# Side-chain choices for a minibinder against molybdopterin synthase

The binder covers an exposed β-strand edge on its target, together with neighboring loops, one face of a helix and the end of the chain. The target is the molybdopterin synthase catalytic subunit from Pentapetalae, and the binder is a 70-residue minibinder.

Target sequence: MNSEDKTLVEIVDENKQIELAKYINYVSAPQAGAIATFSGTTRDTFEGKTVVELRYEAYVPMAIRNLKSICSSARSSWDLHSIAVAHRVGLVPVGETSVFISVSATHRADALDACKFLIDEL

Starting binder: MSPFERLARRIRRVLAQVDADAAYERLVPVFGIGREIRLDGDTFYGFLKPSSDDDIRATQAVLDQILAEQ

Here is the predicted structure of the unmutated complex.
């Protein structure tokens, strides 16, 4: 078991909603005192216009590579325990989650700062 | 202006000059993830932020080729 680099990156099929608890549970550990999360959801407007639909497309090998690279960058900057990133593809209805990030760390500042970094790099 | 911001501006300009749907499909593999937002009879295209200078260069090459095909 690799206790130093516990990272999960998943591309979630369009027929499935992102199960947020899965990723929160993945990063949970007795030695991690903080979990920070971000849920990116589809808004009903974009640049002043009504959103009819939002669709994501992925080239999965590159998507995984790039998401893992961003996670590695976060670990180089903050002392983290675990990271989970899930990105949905296909149609994501208004109000549903398209991307979920969960980060655990011993201390909340590391978890919060790394979570913000991960959001900003997406 | 960062290299990423410069690239983003170029993408928007190129997509305004060409068949945007076709260009979008060619760009998705370079970024890994693309986003299509359908609005009131309009469409916005976005992409996952590139992770390296190599990815930026690959994107520029795809844009060059798209424009050359005009």
């Amino acid at each position: 078991m690799n206790s130093e680099d516990k990272t999960l990156v998943e591309i979630v099929d369009e027929n499935k909603q992102i199960e947020l608890a899965k990723y929160i549970n993945y990063v949970s550990a007795p030695q991690a005192g903080a979990i920070a999360t971000f849920s990116g959801t589809t808004r009903d407007t974009f640049e002043g216009k009504t959103v009819v639909e939002l669709r994501y497309e992925a080239y999965v090998p590159m998507a995984i590579r790039n998401l893992k690279s961003i996670c590695s960058s976060a670990r180089s900057s903050w002392d983290l325990h675990s990271i989970a990133v899930a990105h949905r593809v296909g149609l994501v209805p208004v109000g549903e989650t398209s991307v979920f990030i969960s980060v655990s760390a011993t201390h909340r500042a590391d978890a919060l700062d790394a979570c913000k970094f991960l959001i900003d790099e997406l | 202006m960062s290299p990423f911001e410069r690239l983003a501006r170029r993408i928007r300009r190129v997509l305004a000059q060409v068949d945007a749907d076709a260009a979008y499909e060619r760009l998705v593999p370079v970024f890994g993830i693309g986003r299509e937002i359908r609005l009131d009879g309009d469409t916005f295209y976005g992409f996952l932020k590139p992770s390296s200078d190599d990815d930026i260069r690959a994107t520029q090459a795809v844009l060059d080729q798209i424009l050359a095909e005009q």

All structures and binding effects here are computed rather than measured, and they may be mistaken. Each variant is compared with the parent sequence, meaning the best design so far. Swaps always refer to binder residues.

## 1. I37->V

Binder I37, in the first strand, rests against target F46, V51 and L54. Variant I37->V is predicted to preserve affinity, and the parent sequence stays. Valine reaches the same hydrophobic patch, so the extra carbon of isoleucine appears dispensable.

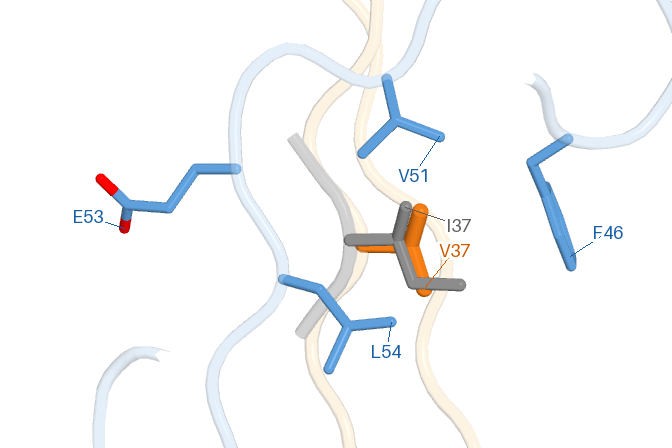
I37->V beside target F46, V51, E53 and L54, with the old side chain gray, the new one orange and target residues blue. Each close-up shows one of several predicted models, with close polar atoms joined by dashes; the discussion ignores those that don't recur across predictions.

## 2. S51->G

Binder S51 sits in a loop and hydrogen-bonds to target N66. Relative to the parent sequence, S51->G makes an equivalent binder in the prediction and is not kept. Glycine has no lasting contact, while binder D40 gains a backbone hydrogen bond with target T50. The serine bond may be worth little, or its loss may be offset.

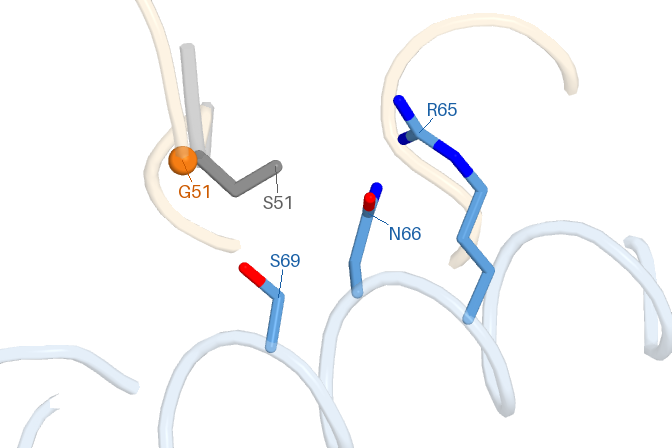
S51->G near target R65, N66 and S69.

## 3. G34->M

Binder G34, in the first strand, pairs its backbone with that of target E57. With G34->M, the binder is a far weaker predicted hit than the parent sequence. It can no longer be placed reliably on the target, perhaps because the paired strands leave no room for a side chain here.

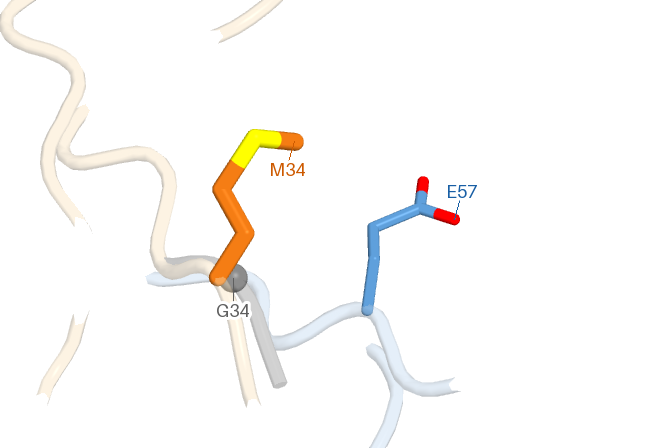
G34->M beside target E57.

## 4. G34->R

Arginine now replaces the same glycine opposite target E57. The thing to know about G34->R is that it is expected to weaken the interaction greatly. No dependable binding geometry emerges, so a charge complementary to the glutamate seems not to make up for losing glycine.

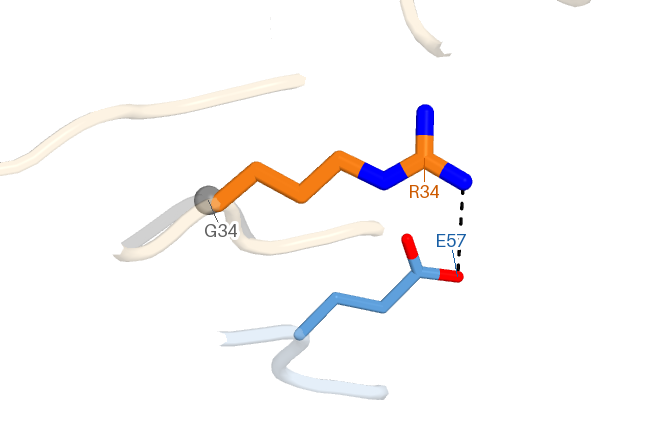
G34->R beside target E57.

## 5. F31->N

Binder F31, in the second helix, hydrogen-bonds to target N66 through its backbone. F31->N has a neutral influence on modelled binding and is not carried forward. Asparagine keeps the bond, as is reasonable for a contact made by the main chain.

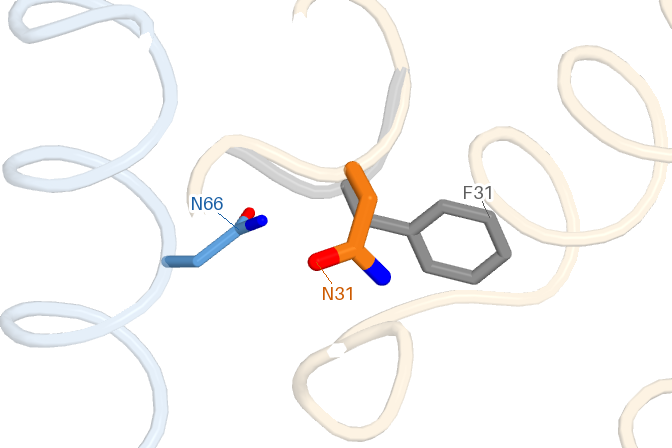
F31->N beside target N66.

## 6. Y24->R

Binder Y24, also in the second helix, lies against target E57. In terms of predicted binding, Y24->R is a large step backward from the parent sequence. The modelled complex is too uncertain to assign new contacts. The aromatic ring may provide a fit that flexible arginine cannot reproduce.

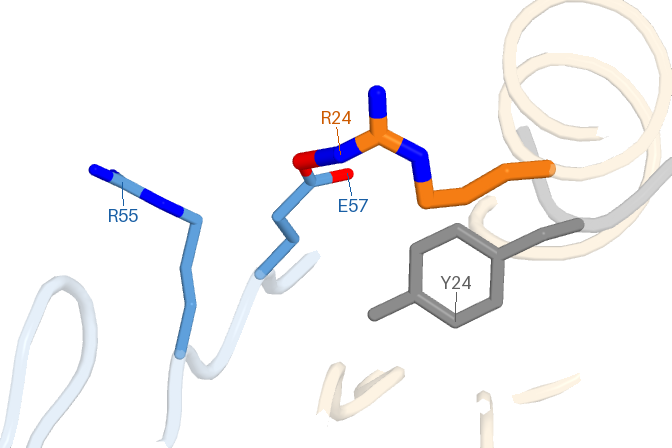
Y24->R near target R55 and E57.

## 7. G34->A

Alanine adds just a methyl group to binder G34, the backbone partner of target E57. Variant G34->A is predicted to lower affinity sharply. The binder again finds no convincing placement. Trouble with so small an addition suggests either very tight space or a backbone shape that requires glycine.

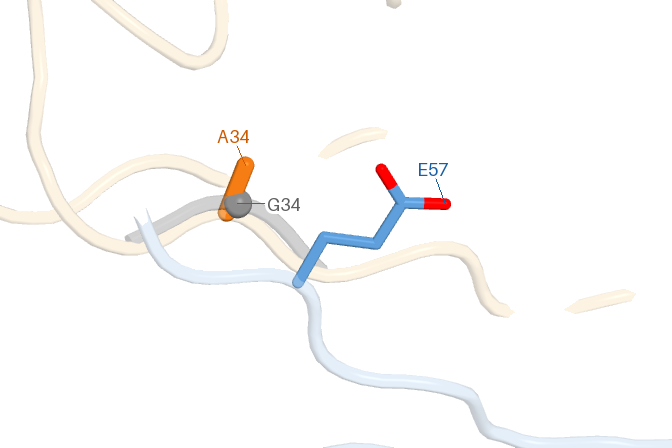
G34->A beside target E57.

## 8. G32->M

Binder G32, in the loop before the first strand, shares a backbone hydrogen bond with target Y59. Relative to the parent sequence, G32->M makes a much poorer binder in the prediction. Its position on the target becomes uncertain. Glycine plausibly permits the turn that lines the strand up for pairing.

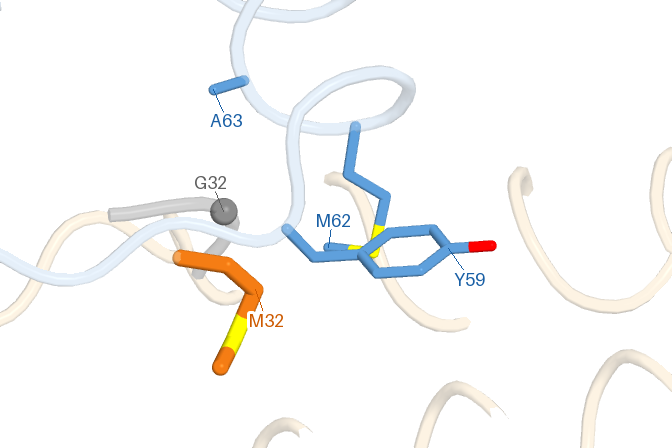
G32->M near target Y59, M62 and A63.

## 9. E36->R

Binder E36, in the first strand, pairs with the backbone of target R55 and holds its negative charge near target E57. With E36->R, the binder is a far stronger predicted hit and becomes the parent sequence.

Arginine keeps the backbone bond and forms a salt bridge with target E57. That glutamate also gains a hydrogen bond from binder Y24 and is no longer close to binder E25. Turning repulsion into attraction probably explains the gain.

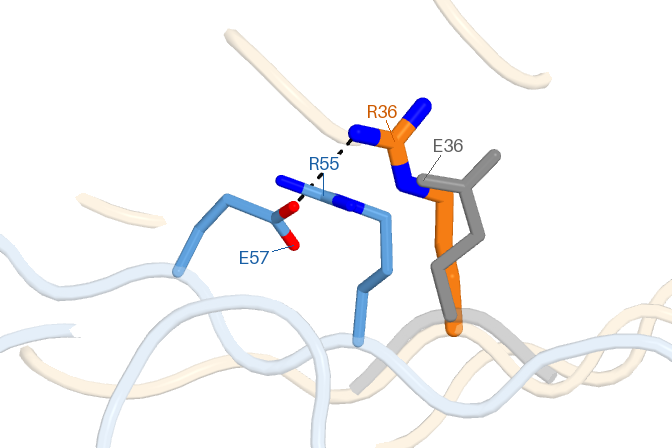
E36->R beside target R55 and E57.

## 10. S51->R

Arginine replaces binder S51, the loop residue that hydrogen-bonds to target N66. S51->R is expected to strengthen the interaction, and it joins the parent sequence.

The long side chain lies along target N66, S69 and I70, hydrogen-bonds to target S69 and S73, and forms a salt bridge with target E121. Binder K49 loses its own bridge to that glutamate, but the wider coverage of the helix apparently outweighs this.

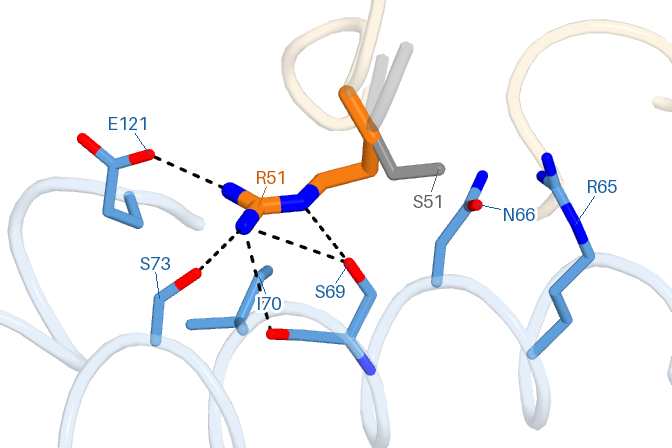
S51->R among target R65, N66, S69, I70, S73 and E121.

## 11. F4->R/F44->A

Binder F4, in the first helix, has no persistent target contact, while binder F44, in the second strand, touches target F46. F4->R/F44->A favors modelled binding, and both swaps are carried forward.

Binder R4 forms a salt bridge with target E121, and the alanine still reaches target F46. Binder K49 gains packing and a backbone hydrogen bond with target L122, and binder R35 meets target L54. The added charge pair is a plausible contributor, but neither swap is tested alone.

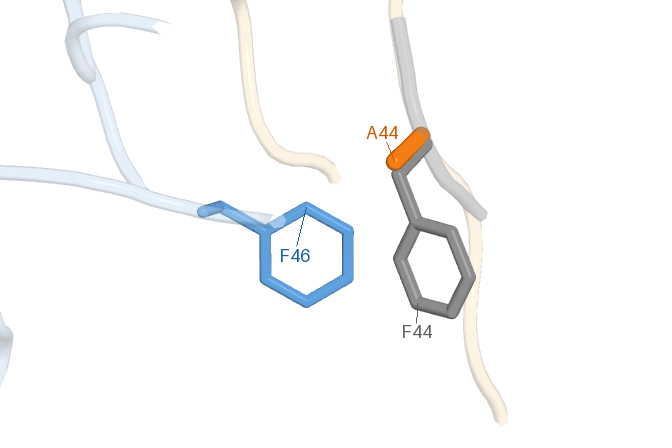
F44->A beside target F46.

## 12. V30->W

Binder V30, in the second helix, only grazes target M62. In terms of predicted binding, V30->W is neither a gain nor a loss, so valine stays. Tryptophan makes equally marginal contact, suggesting that bulk here adds little to the interface.

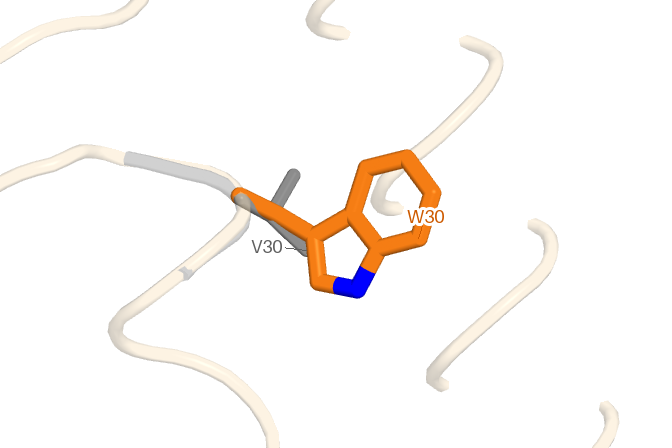
V30->W, with no target residue near enough to be drawn.

## 13. V28->F/D42->F

Binder V28, in the second helix, contacts target E57 and A58, and binder D42, in the second strand, forms a salt bridge with target K49. Variant V28->F/D42->F is predicted to preserve affinity and is not adopted.

Binder F28 extends its reach to target Y59, but the salt bridge disappears and binder R36 comes near the positive target R55. Gains and losses may cancel, or each may be small.

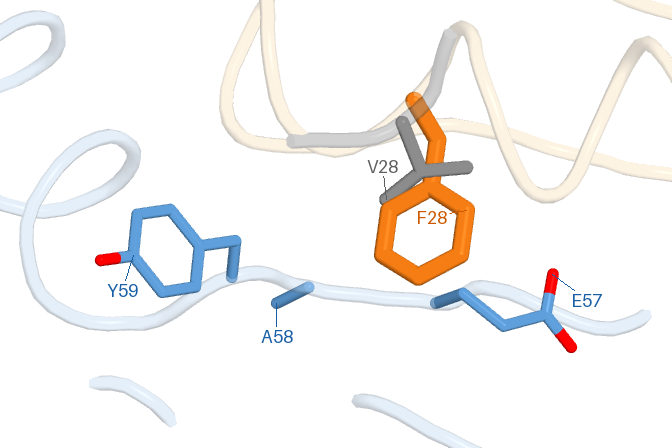
V28->F beside target E57, A58 and Y59.

## 14. G34->K

Lysine replaces binder G34, which still pairs with target E57. Relative to the parent sequence, G34->K makes a much poorer binder in the prediction.

The backbone bond survives, but binder V28 and P29 lose their hold on target E57, A58 and Y59, and binder E25 again approaches target E57. A side chain here seems to displace the second helix, which would fit the other swaps at this position.

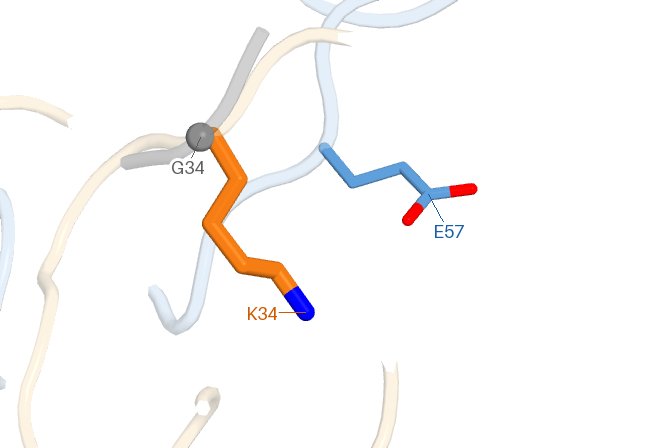
G34->K beside target E57.

## 15. I33->H

Binder I33, in the first strand, nestles against target A63 and H87. With I33->H, the binder is a far weaker predicted hit than the parent sequence.

Histidine touches target A58 and hydrogen-bonds to target H87, but leaves target A63. Binder R35 also loses target L54, and binder K49 loses target L122. The site probably prefers a nonpolar side chain, since a new hydrogen bond need not repay the cost of burying a polar ring.

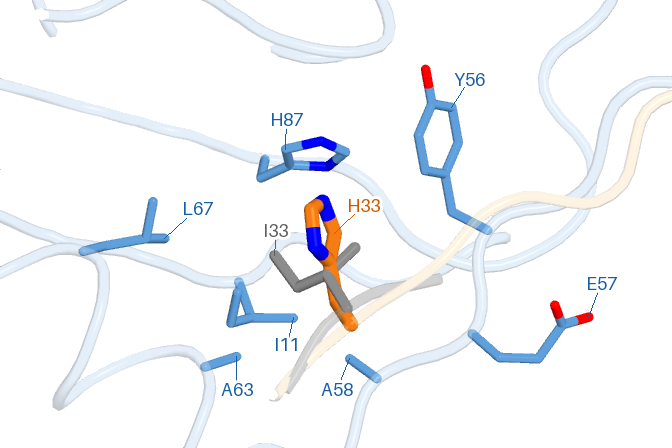
I33->H among target I11, Y56, E57, A58, A63, L67 and H87.

## 16. L48->F

Binder L48, in a loop, leans on target L122. The thing to know about L48->F is that it is expected to leave binding much as it is, so leucine stays. Phenylalanine touches target L67 and H87 as well as L122. The contacts do not explain why this wider reach brings no benefit.

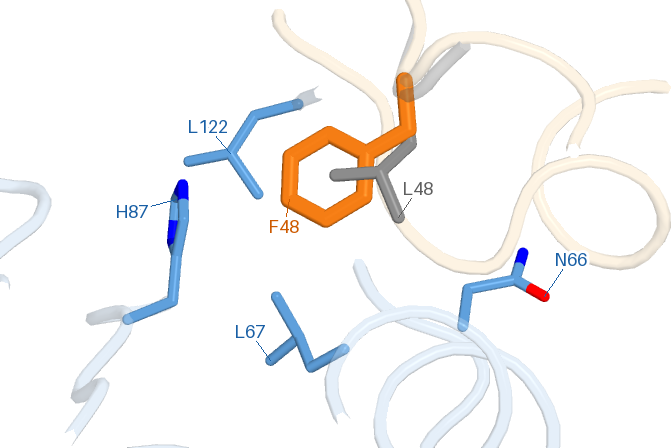
L48->F near target N66, L67, H87 and L122.

## 17. I37->M/K49->Y

Binder I37 covers target F46, V51 and L54, while the binder's loop residue K49 engages target D120, E121 and L122 through packing and hydrogen bonds. I37->M/K49->Y strongly disfavors modelled binding.

Methionine keeps the hydrophobic contacts, but tyrosine makes no stable contact, and binder R51 loses its packing against target N66 and a hydrogen bond to target S69. A loosened loop is a likely cause, although a cost from methionine cannot be excluded.

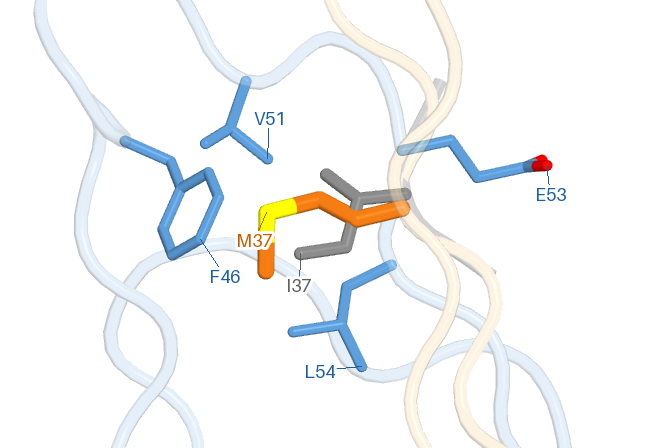
I37->M beside target F46, V51, E53 and L54.

## 18. Y24->R

This swap returns in a parent sequence where binder Y24 both touches and hydrogen-bonds to target E57. In terms of predicted binding, Y24->R is a step backward.

The new arginine forms a salt bridge with target E57, while binder R36 loses its own and binder R38 gains one with target E53. The arginines at 24 and 36 may compete, but the loss in both backgrounds suggests that tyrosine itself is useful.

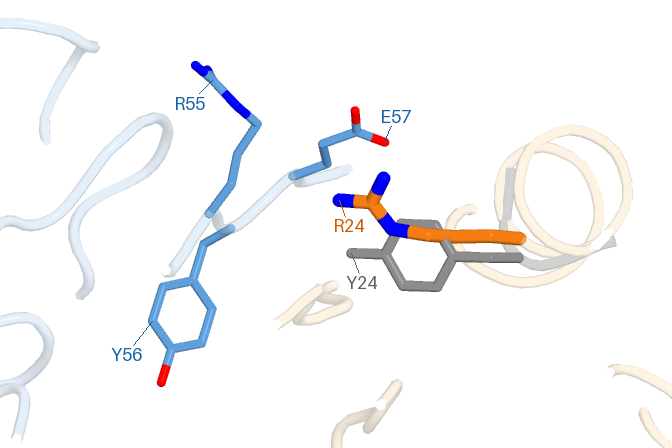
Y24->R near target R55, Y56 and E57.

## 19. F31->I

Isoleucine replaces binder F31, whose backbone hydrogen-bonds to target N66. Variant F31->I is predicted to preserve affinity, and the parent sequence stays. The bond persists, as it does with asparagine, so the side chain seems to matter little.

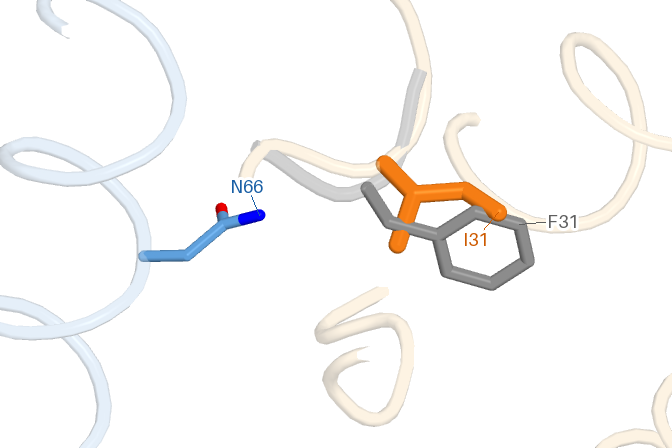
F31->I beside target N66.

## The final design

The best design carries F4->R/E36->R/F44->A/S51->R. It is predicted to bind far better than the starting binder, and its interface is modelled with confidence.

Final binder: MSPRERLARRIRRVLAQVDADAAYERLVPVFGIGRRIRLDGDTAYGFLKPRSDDDIRATQAVLDQILAEQ

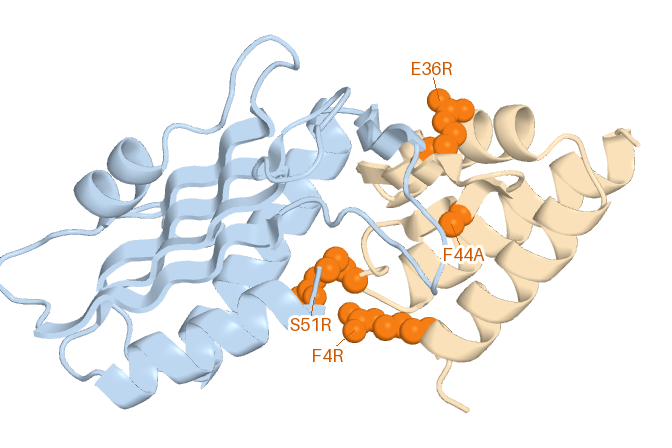
The whole final complex, with the target pale blue, the binder pale orange and side chains that differ from the start as orange spheres.

## What this target wants from a binder

The predictions favor backbone pairing between binder residues 32 to 38 and the target edge from V52 to Y59. Within that binder segment they favor glycine at 32 and 34, nonpolar isoleucine at 33, and isoleucine or valine at 37 against target F46, V51 and L54.

Around this core, they favor positive charge placed near the target's glutamates. Binder R36 pairs with target E57, supported by binder Y24, and binder R51 runs along the target helix and reaches target E121. Binder R4 with A44 is favored as a pair, and keeping binder K49 against the end of the target chain looks prudent, though that evidence also comes from a double swap. Binder positions 30, 31 and 48 tolerate the swaps tried without a predicted gain.

The predictions argue against adding side chains at the two glycines, putting histidine at binder position 33, leaving an acid at 36, or trading the tyrosine at 24 for arginine.